# A nanobody against cytidine deaminase, swap by swap

The surface this nanobody covers is a stretch of helix and a neighbouring strand edge on a cytidine deaminase from Crocinitomicaceae. Charged, polar and nonpolar side chains lie close together there.

Target sequence: MKKDWSVSYEDFESWKQLDEDDRLLVQAAYEVCENAYAPYSNFKVGASLKMSDGQIITGSNQENVAFPSGLCAERVALFYAGSNFPHLQVNTLCIVAKGPFASPDKLLSPCGACRQVIAQSEDRQENDLRVILVSQNERTMVFTSAKDLLPFAFI

Starting binder: QVQLQESGGGTVQPGGSLKLSCSAAPEPGYRIVTMGWFRQAPGQEREFVAGIYWLSGLPYYADSVKGRFTISRDNAMNAVYLQMNSVKAEDTAVYYCAANALLIRGNVGILSRYWGQGTQVTVSS

Structure prediction before any mutation:
């Protein structure tokens, strides 16, 4: 029997249409892009986390000449939070990027490996992990759960 | 740490104008993300008034002050200003400057909010 899977998400023309708390996450993520180490791609990615106690933690991507040794922005932030605040939940993850070669209509999308990290971060906590993806043309997608980014994640 | 210093409070008649100022002194390693103003009337919770995104310069306002108040910044002085026009009795409050700033430690940052001491604004005839 054929079965269907569907994903619901909010779609905004700009992050400026988000509520005040989410706009702050977007701005913090953009601010930290300047700390990215991206000499190979010049594609700077910033990530911000809203923790269950209200604090905001950020990270930027760190490339490596041995590409598999690099770390995406969301992993930098999520691993820091897991290591330093293992009893807090991550309520929201926001990812933004700045790059020289983005098409206006290209969506910002985490790679499969990063989606698995995001999915397990949600699985290890009680609450869903909201995900905000802000493309370079400002188009903003909000997912209520990491499950929507990786159906049938390896859990 | 980010130290904030407010000035410009005082008494103003209804329909009048007043300008508040706030300067920031961030220590090395701190990067301002937003600056703005909150206010607290007697017996009320502290409420947002106006803010500015530091990277873009884009202002944003609470609905209660839209069209009457204008926030602006001076990048060279690390300062924000709140121009309060057409003031009403309900604008009477202590006004607090606030900043959200990142402490950058390598490839990670932690955002914290910093407050000024407050300045009294009184709207009375």
């Amino acid at each position: 029997m054929k079965k269907d899977w569907s994903v619901s998400y909010e779609d905004f023309e700009s992050w400026k249409q988000l509520d005040e708390d989410d706009r702050l996450l977007v701005q913090a993520a953009y601010e930290v892009c300047e700390n990215a180490y991206a000499p190979y791609s010049n594609f700077k990615v910033g990530a911000s986390l809203k923790m269950s106690d209200g604090q905001i933690i950020t990270g930027s991507n760190q490339e490596n000449v041995a590409f598999p040794s690099g770390l995406c922005a969301e992993r930098v932030a999520l691993f820091y939070a897991g290591s330093n605040f293992p009893h807090l939940q991550v309520n929201t993850l926001c990812i933004v990027a700045k790059g020289p070669f983005a098409s206006p209509d290209k969506l910002l999308s985490p790679c499969g490996a990063c989606r698995q990290v995001i999915a397990q971060s949600e699985d290890r906590q009680e609450n869903d992990l909201r995900v905000i993806l802000v493309s370079q043309n400002e188009r903003t997608m909000v997912f209520t759960s990491a499950k929507d980014l990786l159906p049938f994640a390896f859990i | 740490q980010v130290q904030l210093q407010e000035s410009g409070g005082g008494t103003v008649q209804p329909g009048g104008s007043l300008k508040l100022s706030c300067s920031a002194a961030p220590e090395p390693g701190y990067r301002i993300v937003t600056m703005g103003w909150f206010r607290q009337a007697p017996g009320q919770e502290r409420e947002f008034v106006a803010g500015i995104y530091w990277l873009s310069g884009l202002p944003y306002y609470a609905d209660s002050v839209k069209g009457r108040f204008t926030i602006s910044r001076d990048n060279a002085m690390n300062a924000v200003y709140l121009q309060m026009n057409s003031v009403k009795a309900e604008d009477t409050a202590v006004y607090y400057c606030a900043a959200n700033a990142l402490l950058i430690r390598g490839n990670v940052g932690i955002l914290s909010r910093y407050w000024g001491q407050g300045t009294q604004v009184t709207v009375s005839s």

All structures and binding changes here are computed predictions, not measurements. Every swap is in the binder, whose recognition loops are CDR1, CDR2 and CDR3. Numbering runs sequentially along each chain and follows no antibody scheme.

## 1. Leu55 to Tyr

Problem: Would swapping Leu55 to Tyr in CDR2 disrupt predicted binding?

Solution: No, it enhances predicted binding, and the swap is kept. Leucine only grazes the target. Tyrosine rests against target Tyr30, Glu31 and Lys98, and its backbone hydrogen-bonds to Glu31. Binder Ser56 gains a hydrogen bond to target Gln27, while binder Arg31 loses its salt bridge to target Glu31. The broad ring probably covers surface that leucine cannot reach.

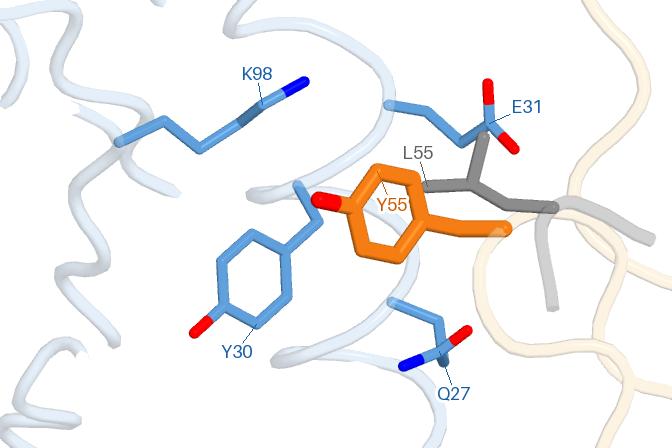
Leu55 to Tyr, with the old side chain gray, the new one orange, and target Gln27, Tyr30, Glu31 and Lys98 blue. Each close-up shows one of several predicted models, with close polar atoms joined by dashes; the description keeps to bonds found in a majority of the models.

## 2. Tyr55 to Met

Problem: Is the nanobody predicted to bind better with Tyr55 to Met?

Solution: No, worse, so Tyr55 stays. Methionine still touches target Glu31 but gives up Tyr30, Lys98 and the backbone hydrogen bond. The salt bridge from binder Arg31 returns without making up the loss, which suggests that the ring's coverage matters more.

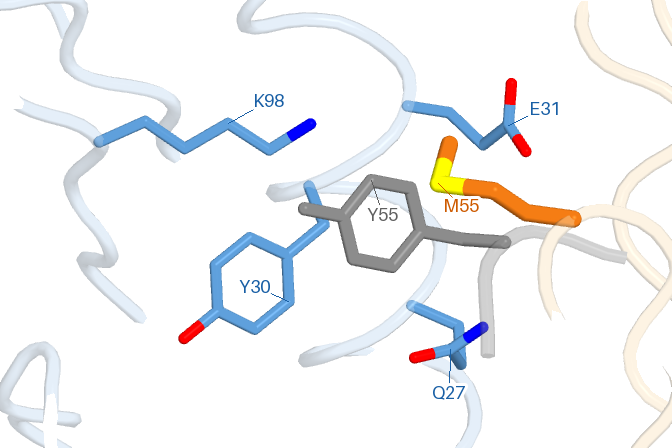
Tyr55 to Met beside target Gln27, Tyr30, Glu31 and Lys98.

## 3. Asn107 to Thr

Problem: Which predicted bin takes Asn107 to Thr in CDR3: stronger binder, weaker binder or no change?

Solution: No change, and Asn107 stays. Threonine loses contact with target Val76 but keeps Gln62 and the backbone-to-backbone hydrogen bond with target Ser60. That bond uses no side-chain atoms, which may explain the tolerance.

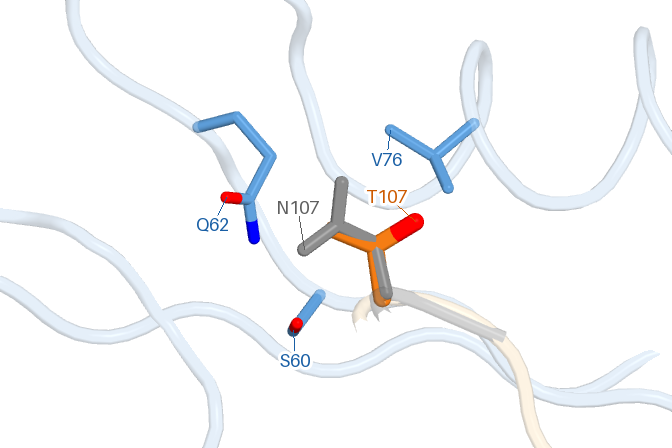
Asn107 to Thr near target Ser60, Gln62 and Val76.

## 4. Tyr53 to Phe

Problem: Would Tyr53 to Phe in CDR2 be expected to disrupt binding?

Solution: Yes, predicted binding weakens, and the swap is dropped. Both rings lie against target Arg23 and Gln27, but phenylalanine lacks the hydroxyl that hydrogen-bonds to Arg23. With the other contacts unchanged, losing that bond is the likely cause.

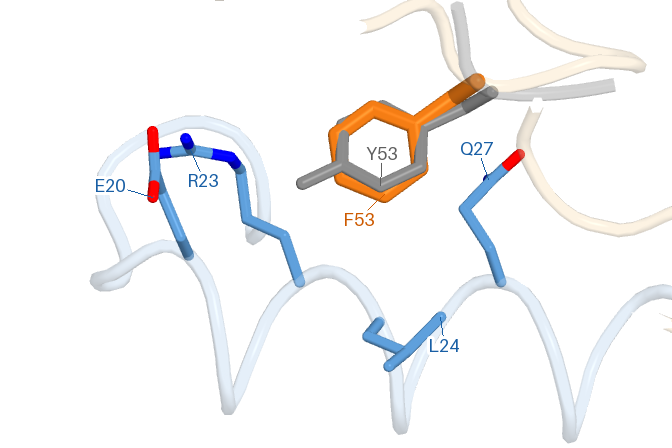
Tyr53 to Phe among target Glu20, Arg23, Leu24 and Gln27.

## 5. Tyr53 to Ser

Problem: Does modelled binding improve with Tyr53 to Ser?

Solution: No, it worsens, so Tyr53 stays. Serine loses target Arg23 and only brushes Gln27, while binder Tyr55 and Ser56 each lose a hydrogen bond. A hydroxyl apparently needs the ring to carry it far enough and supply the packing.

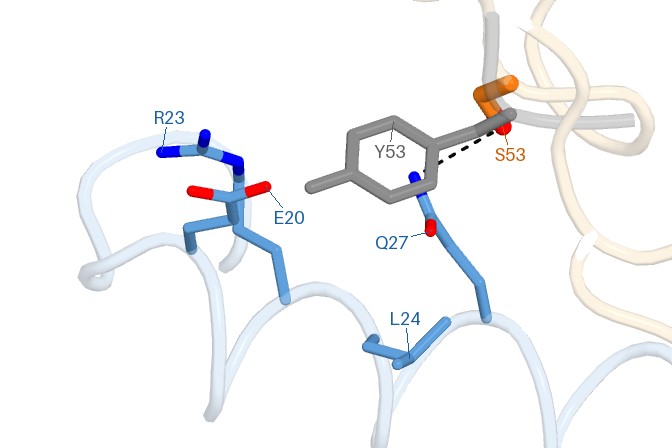
Tyr53 to Ser with target Glu20, Arg23, Leu24 and Gln27.

## 6. Leu58 to Arg and Gly109 to Thr

Problem: With Leu58 to Arg in CDR2 and Gly109 to Thr in CDR3, is predicted binding stronger, weaker or unchanged?

Solution: Far weaker, and neither swap is kept. Beforehand, binder Leu58 touches target Trp15 and Lys16, and the backbone of binder Gly109 hydrogen-bonds to target Thr58. The variant cannot be placed reliably on the target. Arginine might repel Lys16, or threonine might crowd the paired backbones, but the effects cannot be separated.

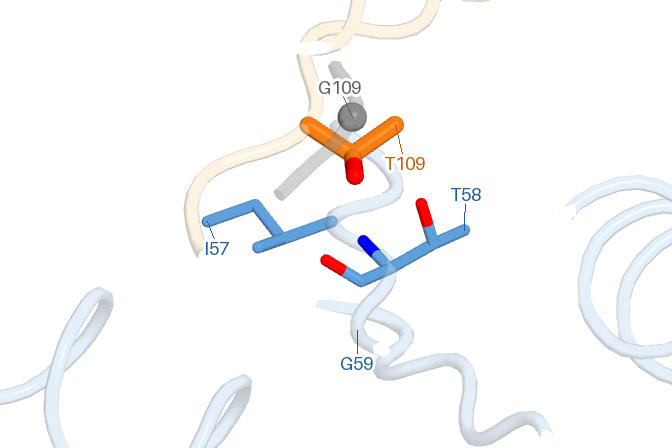
Gly109 to Thr, laid onto the earlier design's pose, beside target Ile57, Thr58 and Gly59.

## 7. Ser56 to Gly

Problem: Would Ser56 to Gly in CDR2 disrupt modelled binding?

Solution: Yes, severely, so Ser56 stays. Serine sits against target Trp15 and hydrogen-bonds to target Gln27 through both backbone and side chain. Glycine retains only a faint touch on Gln27, although the backbone bond of binder Tyr55 shifts there from target Glu31. Lost bonds and a looser loop may both contribute.

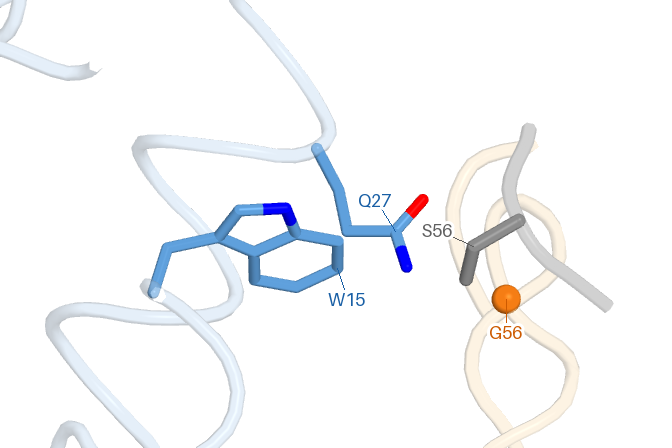
Ser56 to Gly next to target Trp15 and Gln27.

## 8. Val108 to Asn

Problem: Is the nanobody expected to bind better with Val108 to Asn in CDR3?

Solution: No, about the same, and Val108 stays. Asparagine keeps valine's contact with target Tyr80 and adds hydrogen bonds to the backbone of target Thr58 and Val76. Those bonds may only repay the cost of stripping water from the amide.

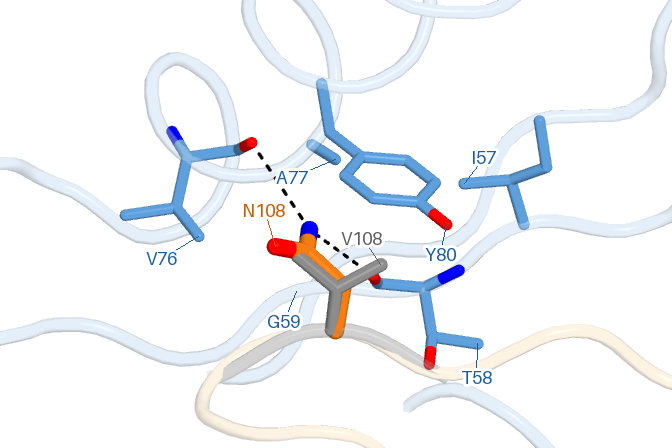
Val108 to Asn among target Thr58, Val76, Tyr80 and their neighbours.

## 9. Thr34 to Ser

Problem: Where does the prediction put Thr34 to Ser in CDR1: stronger binder, weaker binder or no change?

Solution: Stronger binder, and this variant becomes the best design so far. Either side chain only skims target Leu24, so direct contacts do not explain the gain. Binder Tyr53 now reaches Leu24, perhaps because removing a methyl group lets the loops settle differently.

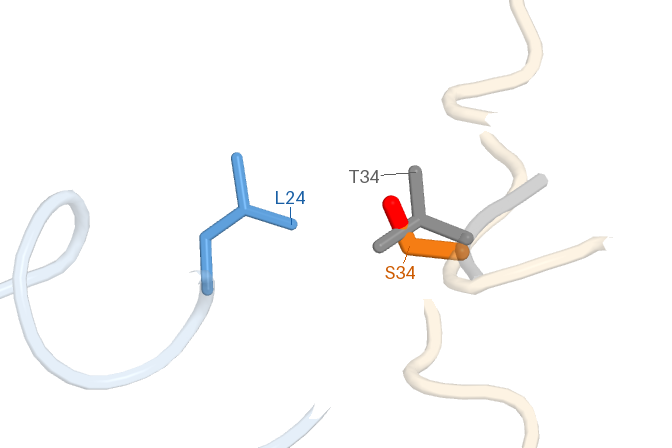
Thr34 to Ser near target Leu24.

## 10. Ile104 to Met and Val108 to Lys

Problem: Would Ile104 to Met with Val108 to Lys, both in CDR3, disrupt predicted binding?

Solution: Yes, greatly, and both are discarded. In the best design so far, binder Ile104 lightly touches target Val32 and Asn35, and binder Val108 leans on target Tyr80. The variant yields no trustworthy arrangement. A long, charged lysine may fit poorly where valine and asparagine both serve, but methionine could share the blame.

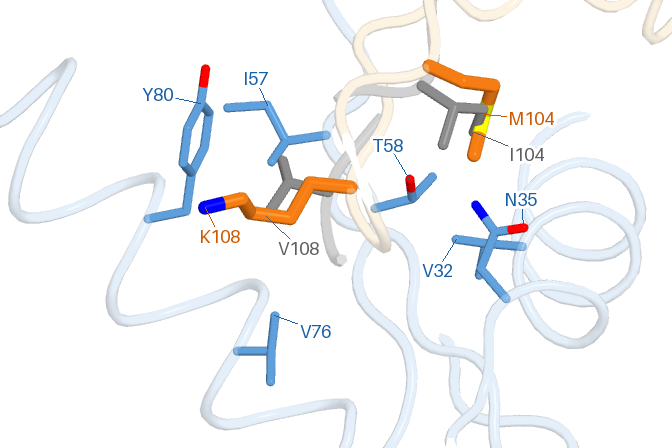
Ile104 to Met and Val108 to Lys with target Val32, Asn35, Thr58, Val76 and Tyr80.

## 11. Val33 to Leu and Tyr60 to Leu

Problem: Is computed binding better with Val33 to Leu in CDR1 and Tyr60 to Leu in CDR2?

Solution: No, far worse, and neither carries forward. Binder Val33 fits against Gln27 and Ala28 on the target helix, while binder Tyr60 hardly reaches target Glu20 and Arg23. The variant's placement is too uncertain to give new contacts. Leucine may be too long at position 33, though neither swap is tested alone.

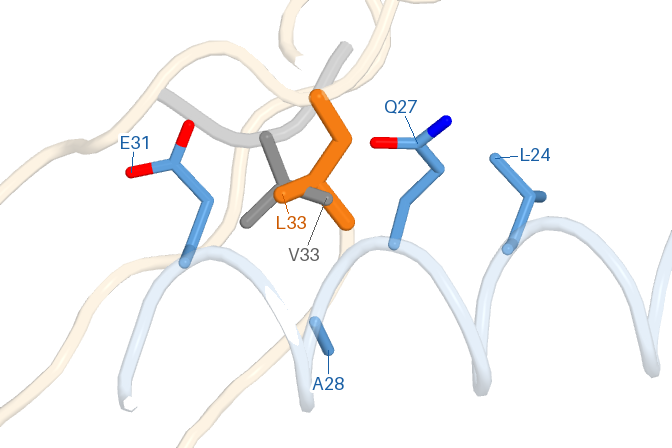
Val33 to Leu facing target Leu24, Gln27, Ala28 and Glu31.

## 12. Asn107 to Gly

Problem: Does Asn107 to Gly count as stronger, weaker or unchanged in predicted binding?

Solution: Essentially unchanged, so Asn107 remains. Glycine loses target Gln62 but preserves the backbone bond to target Ser60. Elsewhere, binder Arg31 and Ile104 pick up target Glu34 and Asn35, respectively. As with threonine, the backbone seems to be what counts here.

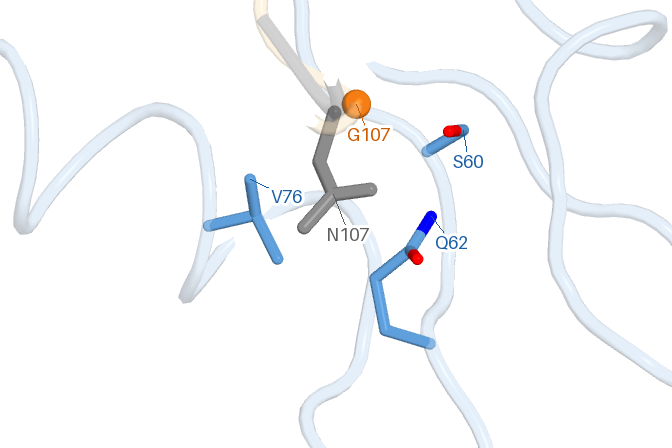
Asn107 to Gly beside target Ser60, Gln62 and Val76.

## 13. Tyr53 to Phe alongside Ser34

Problem: Now that the binder carries Ser34, would Tyr53 to Phe disrupt predicted binding?

Solution: Yes, it weakens again, and Tyr53 stays. Phenylalanine keeps the packing against target Arg23, Leu24 and Gln27 but loses the hydrogen bond to Arg23. The same result in a second setting strengthens the case for the hydroxyl.

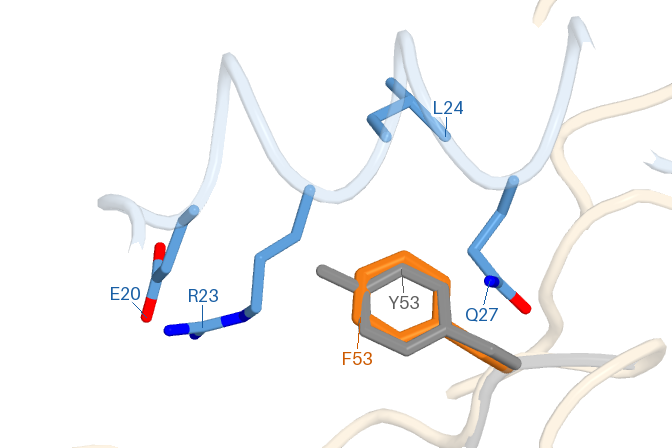
Tyr53 to Phe beside target Glu20, Arg23, Leu24 and Gln27.

## 14. Leu111 to Val

Problem: Does Leu111 to Val in CDR3 give better modelled binding?

Solution: No, worse, so Leu111 stays. Leucine spans from target Ile56 on the strand to target Leu24 on the helix. Valine keeps the packing and backbone bond with Ile56 but loses Leu24. It is probably too short to bridge these nonpolar side chains.

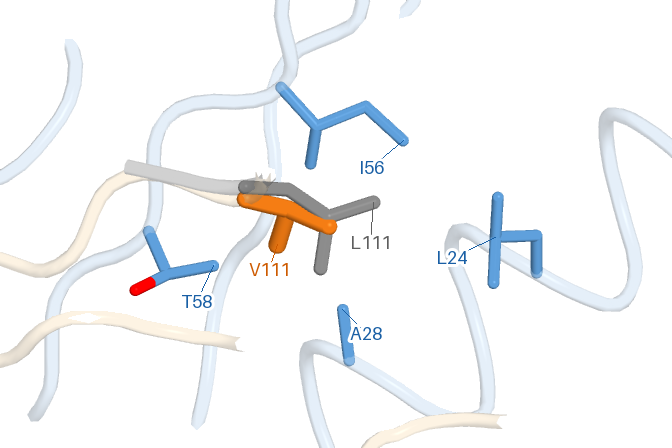
Leu111 to Val among target Leu24, Ala28, Ile56 and Thr58.

## 15. Leu58 to Phe and Tyr60 to Phe

Problem: Which predicted bin takes Leu58 to Phe with Tyr60 to Phe in CDR2: stronger binder, weaker binder or no change?

Solution: Stronger binder, and both swaps are kept. Binder Phe58 meets target Trp15 and Lys16, as leucine does. Binder Phe60 settles against target Glu20, which tyrosine only grazes, and binder Tyr53 gains contact with Trp15. The rings may fit this patch more closely, but neither swap can be credited alone.

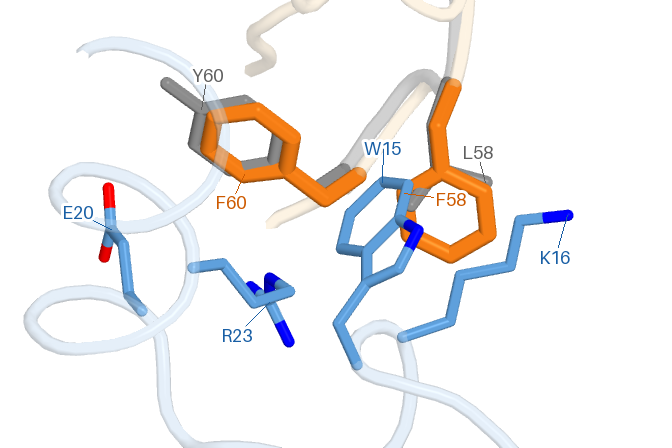
Leu58 to Phe and Tyr60 to Phe with target Trp15, Lys16, Glu20 and Arg23.

## What this target wants

The best design overall combines Leu55 to Tyr, Thr34 to Ser, Leu58 to Phe and Tyr60 to Phe. Its predicted binding is far better than that of the starting design, and its interface is modelled with confidence.

Final binder: QVQLQESGGGTVQPGGSLKLSCSAAPEPGYRIVSMGWFRQAPGQEREFVAGIYWYSGFPFYADSVKGRFTISRDNAMNAVYLQMNSVKAEDTAVYYCAANALLIRGNVGILSRYWGQGTQVTVSS

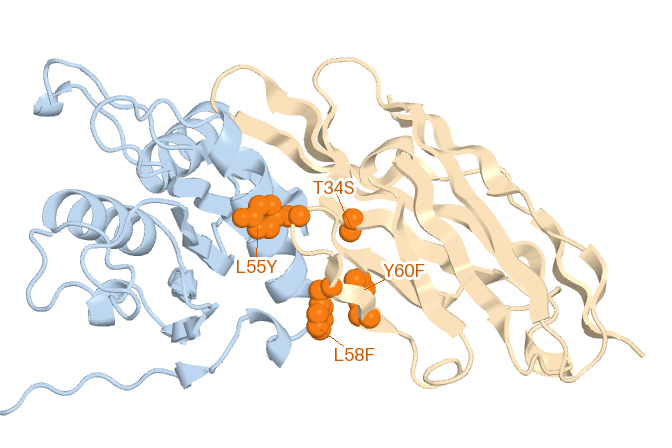
The final complex, with the target pale blue, the binder pale orange and the side chains that differ from the start as orange spheres.

Against the target's helices, the predictions favor an aromatic CDR2 with well-placed hydroxyls. Binder Tyr53 supplies a ring and a hydrogen bond to target Arg23, binder Tyr55 covers target Tyr30, Glu31 and Lys98, and binder Ser56 bonds to target Gln27. Phenylalanines at binder positions 58 and 60 are favored as a pair, and serine is preferred to threonine at 34.

Along the target's strand, they favor backbone pairing from binder positions 107, 109 and 111 to target Ser60, Thr58 and Ile56. Binder position 111 appears to need a nonpolar side chain long enough to reach target Leu24. Binder position 107 accepts asparagine, threonine or glycine, and 108 accepts valine or asparagine.

The predictions argue against removing the binder's ring at 53 or 55, removing its hydroxyl at 53 or 56, or shortening 111. Positive charge at 58 or 108 and extra bulk at 33 or 109 also deserve caution, though that evidence comes only from paired swaps.